# Fitting a minibinder to a DUF3331 domain

A lone proline, its ring set in a loop between two strands, marks the site explored here. The site belongs to a DUF3331 domain-containing protein from Comamonadaceae, and the binder is an 88-residue miniprotein. Every structure and binding change below comes from computation, not from observation.

Target sequence: MSKLLSINARPSDGLASLTVRDSGELYSGQLWSKCKARKSGVCDASGERYRPGAEIYRPVGNSRNRSMRILAALIDNT

Starting binder: MERELKMENGKIFTVKGEVQYDEEKDWYVIELIADNGEKAIGLIDMKKLTLYVRYKLKVYTFDVPRVKNDDEVVKQVKKALNKVLASQ

Each step makes one substitution in the baseline, the best design up to that point. At the outset, the binder cannot be placed on the target with confidence.

## Step 1: V59I

Does predicted binding rise after V59I, on the binder's seventh strand? No, it stays about flat. Isoleucine keeps valine's branched, nonpolar character and adds a carbon. Neither version docks reliably, so there are no contacts to compare, and Val59 stays.

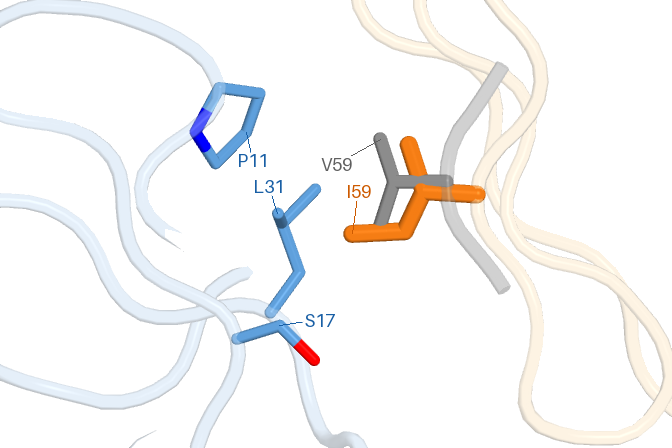
V59I beside target Pro11, Ser17 and Leu31, with the old side chain gray, the new one orange and target residues blue. Throughout, dashed lines are the polar contacts of just the one model drawn; a bond that most other predictions lack is treated as absent in the text.

## Step 2: E31T

True or false: E31T, on the binder's fourth strand, would outperform the baseline? False, it is predicted to underperform. Threonine gives up glutamate's length and negative charge, but with both placements uncertain, no particular contact can be blamed. Glu31 stays.

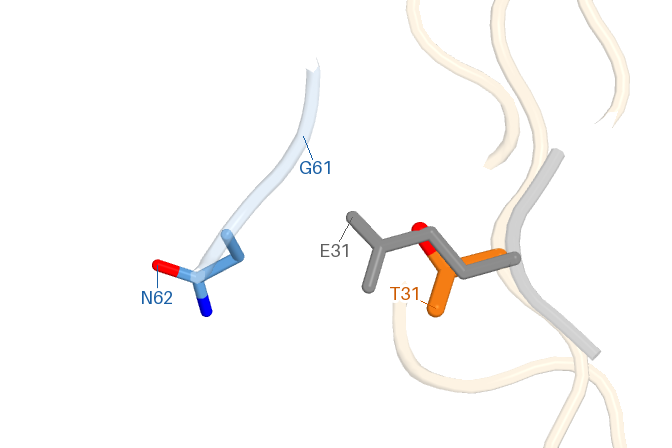
E31T with target Gly61 and Asn62.

## Step 3: E24D

What consequence does E24D, in a binder loop, have for predicted binding? Essentially none. Aspartate keeps the charge on a shorter side chain, and the binder's placement remains unresolved. The substitution is not kept.

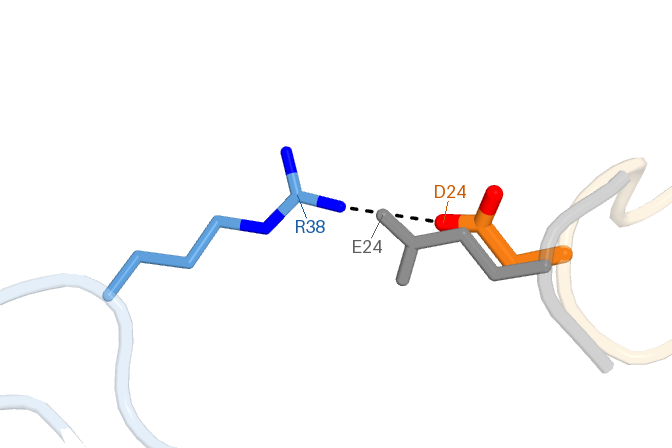
E24D with target Arg38.

## Step 4: E31H

Does predicted binding rise after E31H? No, it falls. A mostly neutral ring replaces the flexible acid, and again neither version has a dependable fit to interpret. The starting design remains the baseline.

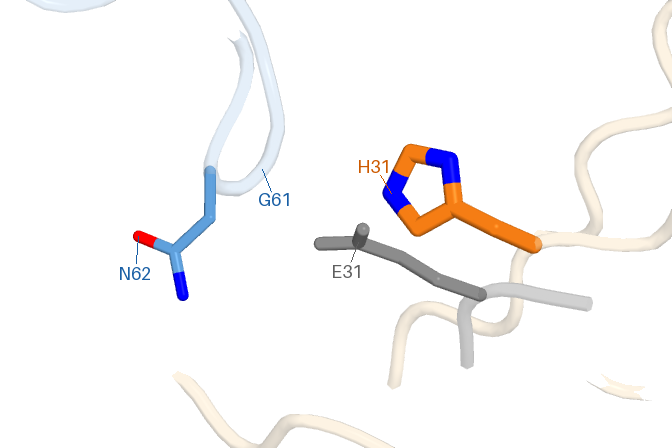
E31H with target Gly61 and Asn62.

## Step 5: I41L

True or false: I41L, on the binder's fifth strand, would beat the baseline? True, it is predicted to bind better. The binder now has a credible placement, with Leu41 resting against target Val60. Leucine is the same size as isoleucine but branches farther from the backbone, which may suit this nonpolar contact. I41L is carried forward.

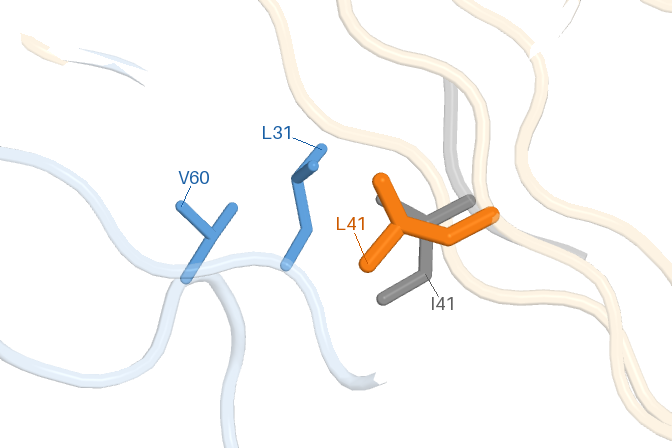
I41L with target Leu31 and Val60.

## Step 6: V59Y

What does V59Y do to predicted binding? It makes it much weaker. In the baseline, binder Val59 lies against target Pro11, a pairing of compact nonpolar groups. With tyrosine the docking becomes unreliable, perhaps because the large ring has no room. Val59 stays.

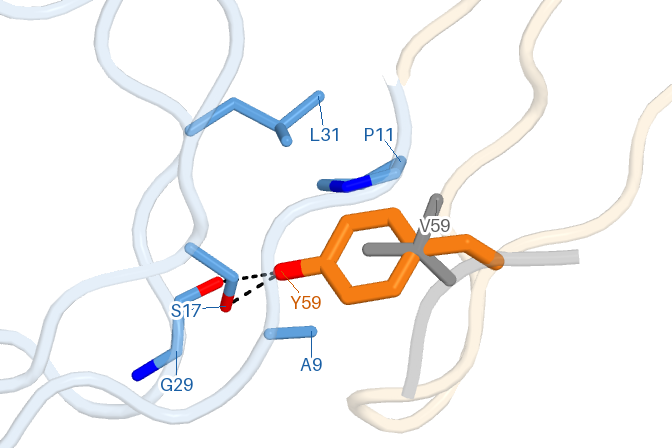
V59Y with target Ala9, Pro11, Ser17, Gly29 and Leu31.

## Step 7: V29F

Does predicted binding rise after V29F, on the binder's fourth strand? No, it falls. Val29 touches target Val60, while phenylalanine touches both Val60 and Gly61. The wider reach brings no benefit, possibly because the ring fits less snugly. V29F is dropped.

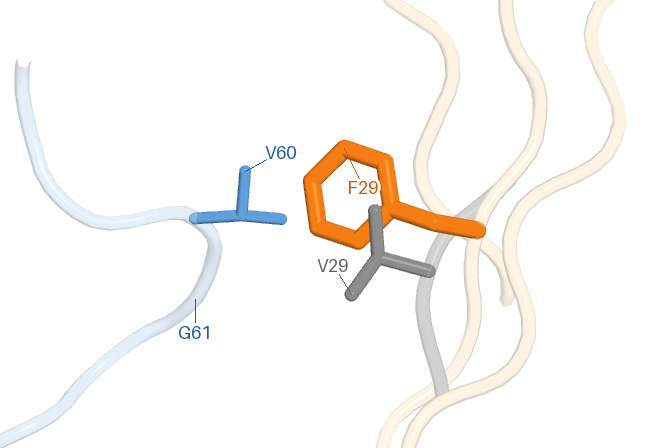
V29F with target Val60 and Gly61.

## Step 8: V29K

True or false: V29K would outperform the baseline? False, it is expected to fall far short. Lysine brings a charge to the position that faces target Val60, and the binder loses its defined placement. Burying a charge against a nonpolar side chain is a likely cost. Val29 stays.

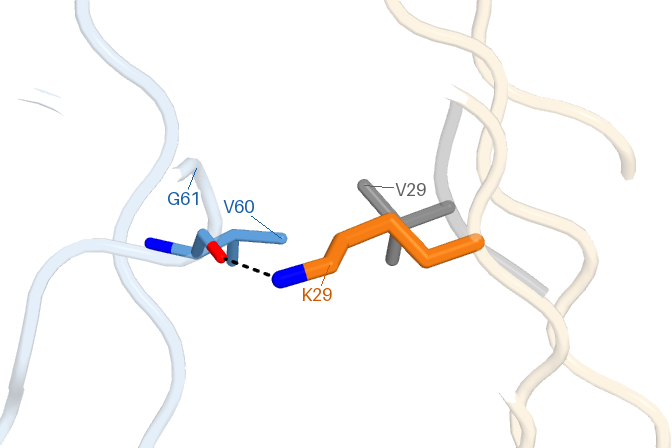
V29K with target Val60 and Gly61.

## Step 9: V29N

How does V29N affect predicted binding? It becomes much weaker, and the docking again turns uncertain. Asparagine is neutral and close to valine in size, so polarity looks like the problem. The results at binder position 29 suggest that target Val60 prefers a small hydrophobic partner, and Val29 is retained.

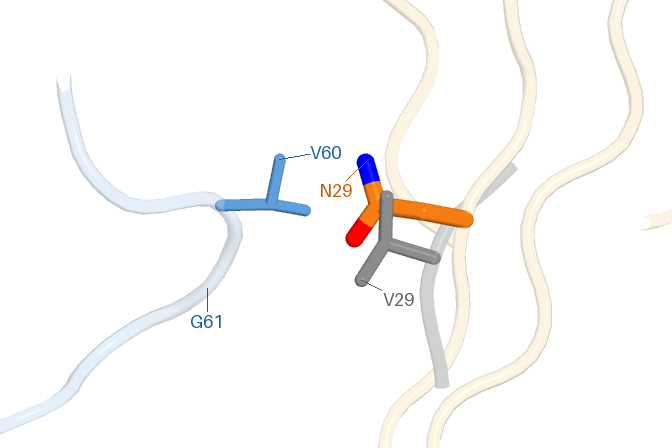
V29N with target Val60 and Gly61.

## Step 10: E31N

Does predicted binding rise after E31N? No, it drops sharply. In the baseline, binder Glu31 lies against target Gly61 and hydrogen-bonds to the backbone of Asn62. The asparagine variant cannot be placed reliably. Its shorter, uncharged side chain may be unable to hold that loop, so Glu31 stays.

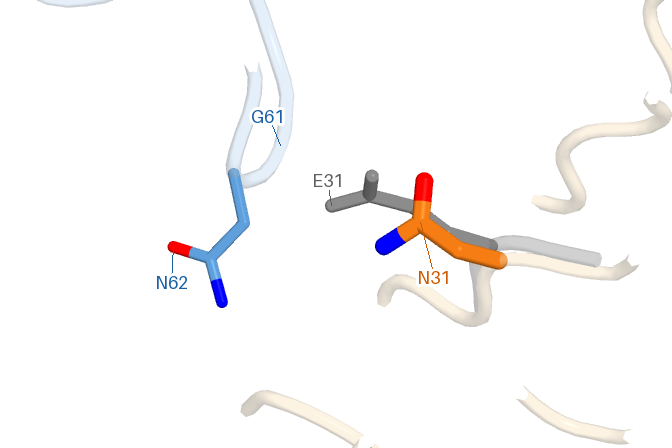
E31N with target Gly61 and Asn62.

## Step 11: K48N

True or false: K48N, in a binder loop, would beat the baseline? False, the two are predicted to roughly tie. Lys48 hydrogen-bonds to target Ser12, whereas asparagine makes no lasting contact. Meanwhile, binder Arg54 picks up contact with target Leu31. The lysine's bond is either worth little or offset by that gain. The baseline is unchanged.

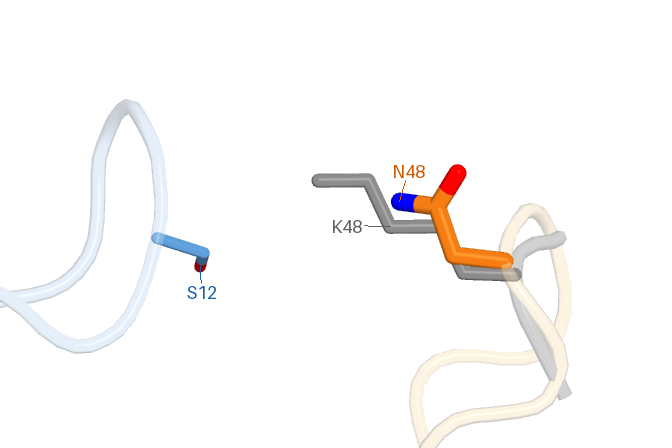
K48N with target Ser12.

## Step 12: E31Q

What consequence does E31Q have for predicted binding? It becomes weaker. Glutamine keeps both the contact with target Gly61 and the hydrogen bond to the Asn62 backbone, so the contacts alone do not explain the loss. Charge may matter, since a carboxylate is a stronger hydrogen-bond acceptor than an amide, and every replacement tried here removes it. Glu31 stays.

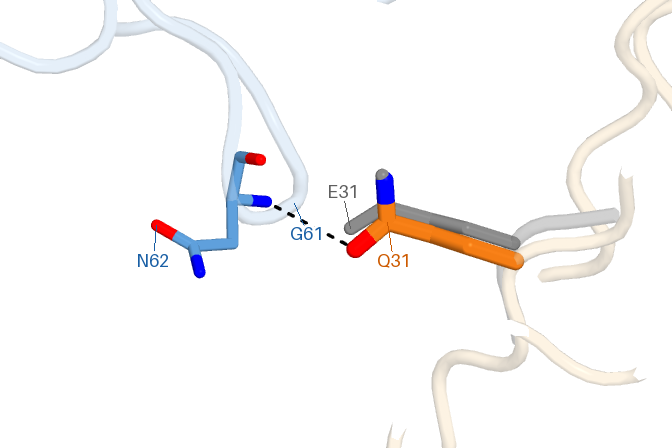
E31Q with target Gly61 and Asn62.

## Step 13: L57K

Does predicted binding rise after L57K, in a binder loop? No, it stays about level. Lysine lies against target Ser28 as leucine does, plausibly using its hydrocarbon stem. Elsewhere, binder Arg54 and Val59 gain contact with target Leu31, while binder Glu24 loses its salt bridge to target Arg38. These changes may cancel, and Leu57 stays.

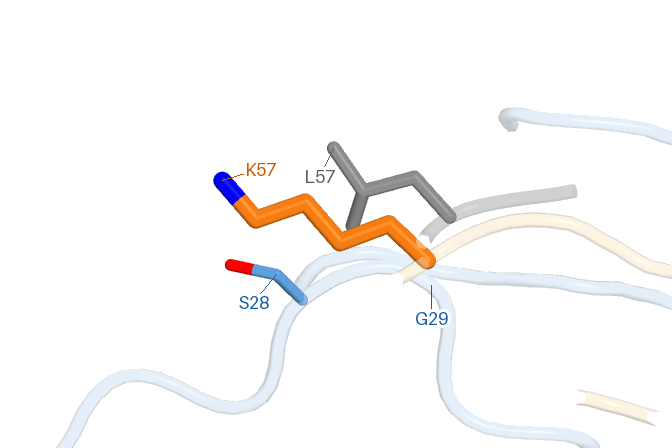
L57K with target Ser28 and Gly29.

## Step 14: V59A

True or false: V59A would outperform the baseline? False, it is predicted to do far worse. Alanine lacks the branches with which valine meets target Pro11, and the binder no longer docks convincingly. Too little bulk here appears to be a problem, as does too much. Val59 stays.

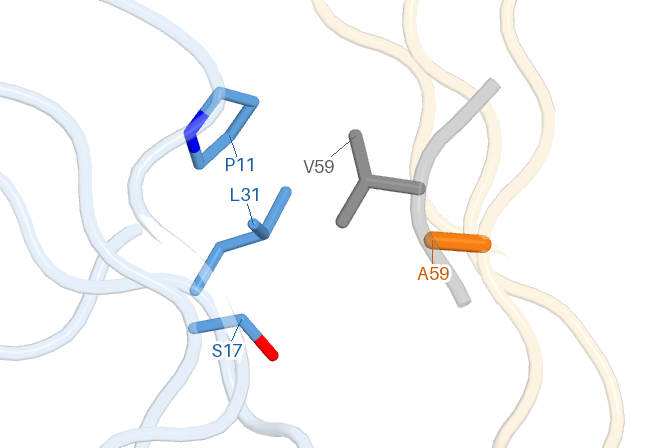
V59A with target Pro11, Ser17 and Leu31.

## Step 15: F13W

What does F13W, on the binder's second strand, do to predicted binding? It makes it stronger. Neither phenylalanine nor tryptophan keeps up any contact with the target, so the interface offers no explanation. The larger ring might steady the binder's own fold, though that is conjecture. F13W joins I41L in the baseline.

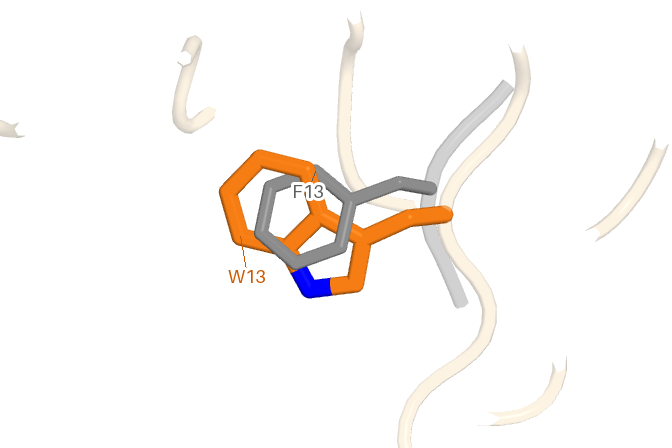
F13W, with no target residue close enough to be drawn.

## Step 16: V59N

Does predicted binding rise after V59N? No, it falls. Binder position 59 trades its contact with target Pro11 for contact with Leu31 and hydrogen bonds to Ser17 and the Gly29 backbone.

The rest of the binder seems to shift too. Its Trp27 gains contact with target Gly14, Leu43 meets target Leu15, and Asp45 hydrogen-bonds to target Ser12. However, binder Lys48 and Tyr52 lose their hold on Ser12, and Leu57 leaves target Ser28. The new interactions apparently do not repay the lost ones, and V59N is dropped.

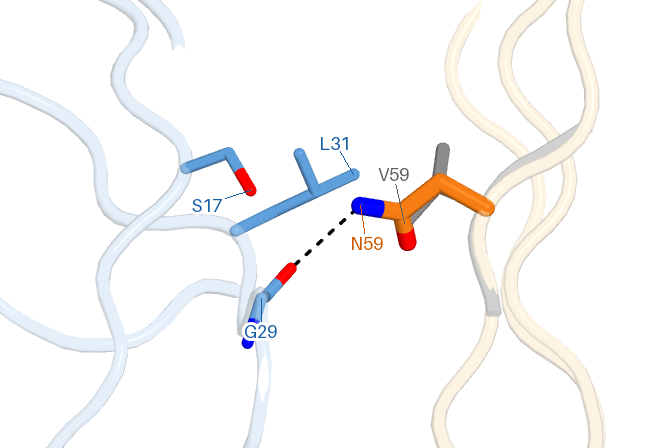
V59N with target Ser17, Gly29 and Leu31, with the old binder superimposed on the new pose.

## Step 17: Y52N

True or false: Y52N, on the binder's sixth strand, would beat the baseline? False, it is expected to bind far more weakly. Tyr52 spreads across target Pro11, Ser12 and Leu15, and with asparagine the placement becomes doubtful. A small amide probably cannot replace a broad ring against proline and leucine. Tyr52 stays.

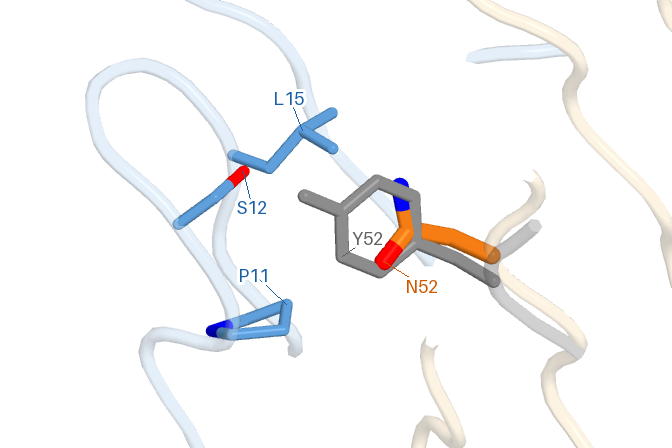
Y52N with target Pro11, Ser12 and Leu15.

## Step 18: R54Q

What consequence does R54Q, also on the sixth strand, have for predicted binding? It becomes much stronger. Arg54 hydrogen-bonds to the backbone of target Ser28 and Gly29. Glutamine gives up the Ser28 bond, keeps the one to Gly29, adds one to Ser17, and nestles against Gly29 and Gln30. A shorter, neutral side chain that can both donate and accept hydrogen bonds seems to fit these polar strands more closely. R54Q is carried forward.

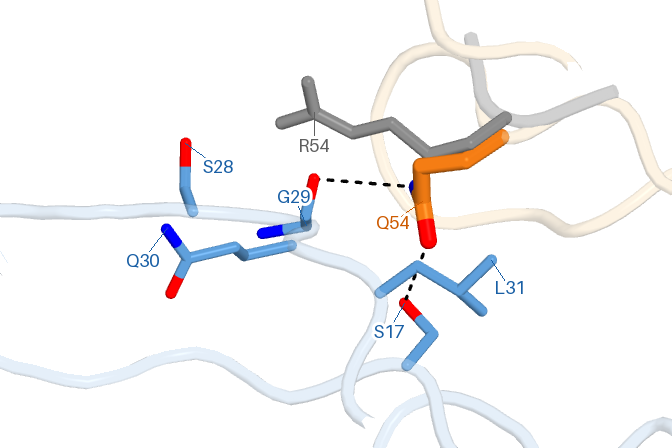
R54Q with target Ser17, Ser28, Gly29, Gln30 and Leu31.

## Step 19: K48Y

Does predicted binding rise after K48Y? No, it falls steeply. Tyrosine only grazes target Ser12, where lysine makes a hydrogen bond. Binder Leu43 moves from target Leu31 to Leu15, Glu24 loses its salt bridge to target Arg38, and Gln54 no longer presses against target Gly29. Since K48N gives up the Ser12 bond at little cost on an earlier baseline, the likelier cause is a bulky ring disturbing the wider interface. Lys48 stays.

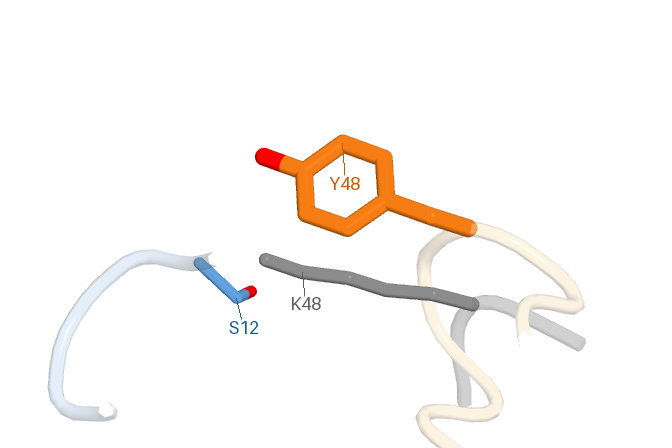
K48Y with target Ser12.

## The resulting design

The best design combines I41L, F13W and R54Q. It is predicted to bind far better than the start, and its interface is modelled with confidence.

Final binder: MERELKMENGKIWTVKGEVQYDEEKDWYVIELIADNGEKALGLIDMKKLTLYVQYKLKVYTFDVPRVKNDDEVVKQVKKALNKVLASQ

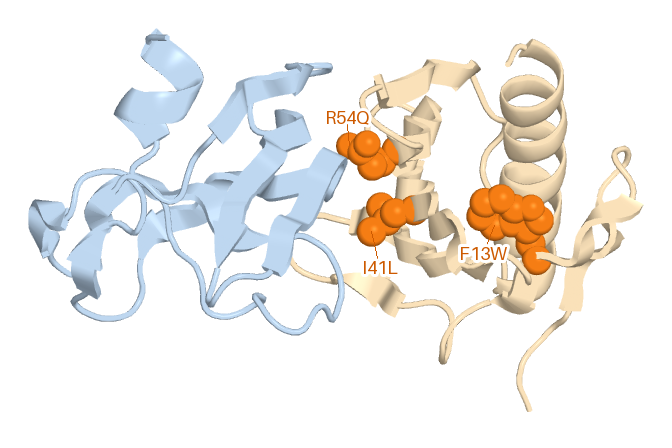
The final complex, with the target pale blue, the binder pale orange and the side chains that differ from the start as orange spheres.

## What this target wants from a binder

The predictions favor well-fitted hydrophobic side chains around target Val60: leucine at binder position 41 and valine at 29, where aromatic, charged and polar replacements all fare worse. Around target Pro11, they favor the broad ring of binder Tyr52, which also covers Leu15 and hydrogen-bonds to Ser12, together with valine at 59. Isoleucine there is neutral, but is tested only before the binder has a reliable placement.

At the polar parts of the site, the predictions favor glutamine at binder position 54, facing target Ser17, Gly29 and Gln30, and glutamate at 31, facing Gly61 and the Asn62 backbone. Tryptophan at binder position 13 helps without a steady target contact.

Binder Trp27 against target Leu15 and Ser33, Leu43 against Leu31 and Val60, and Lys25 bonding to the Lys34 backbone complete the modelled interface but are never varied. Binder Glu24 pairs with target Arg38, though its only replacement is also tested before a placement emerges. The binder's loops allow some freedom, accepting asparagine at 48 and lysine at 57.

The predictions argue against polar or bulky side chains at binder position 29, much smaller, much larger or polar ones at 59, removing the acid at 31 or the ring at 52, and placing tyrosine at 48. Throughout, they favor side chains matched in size and polarity to their patch of the target over those that simply touch more of it.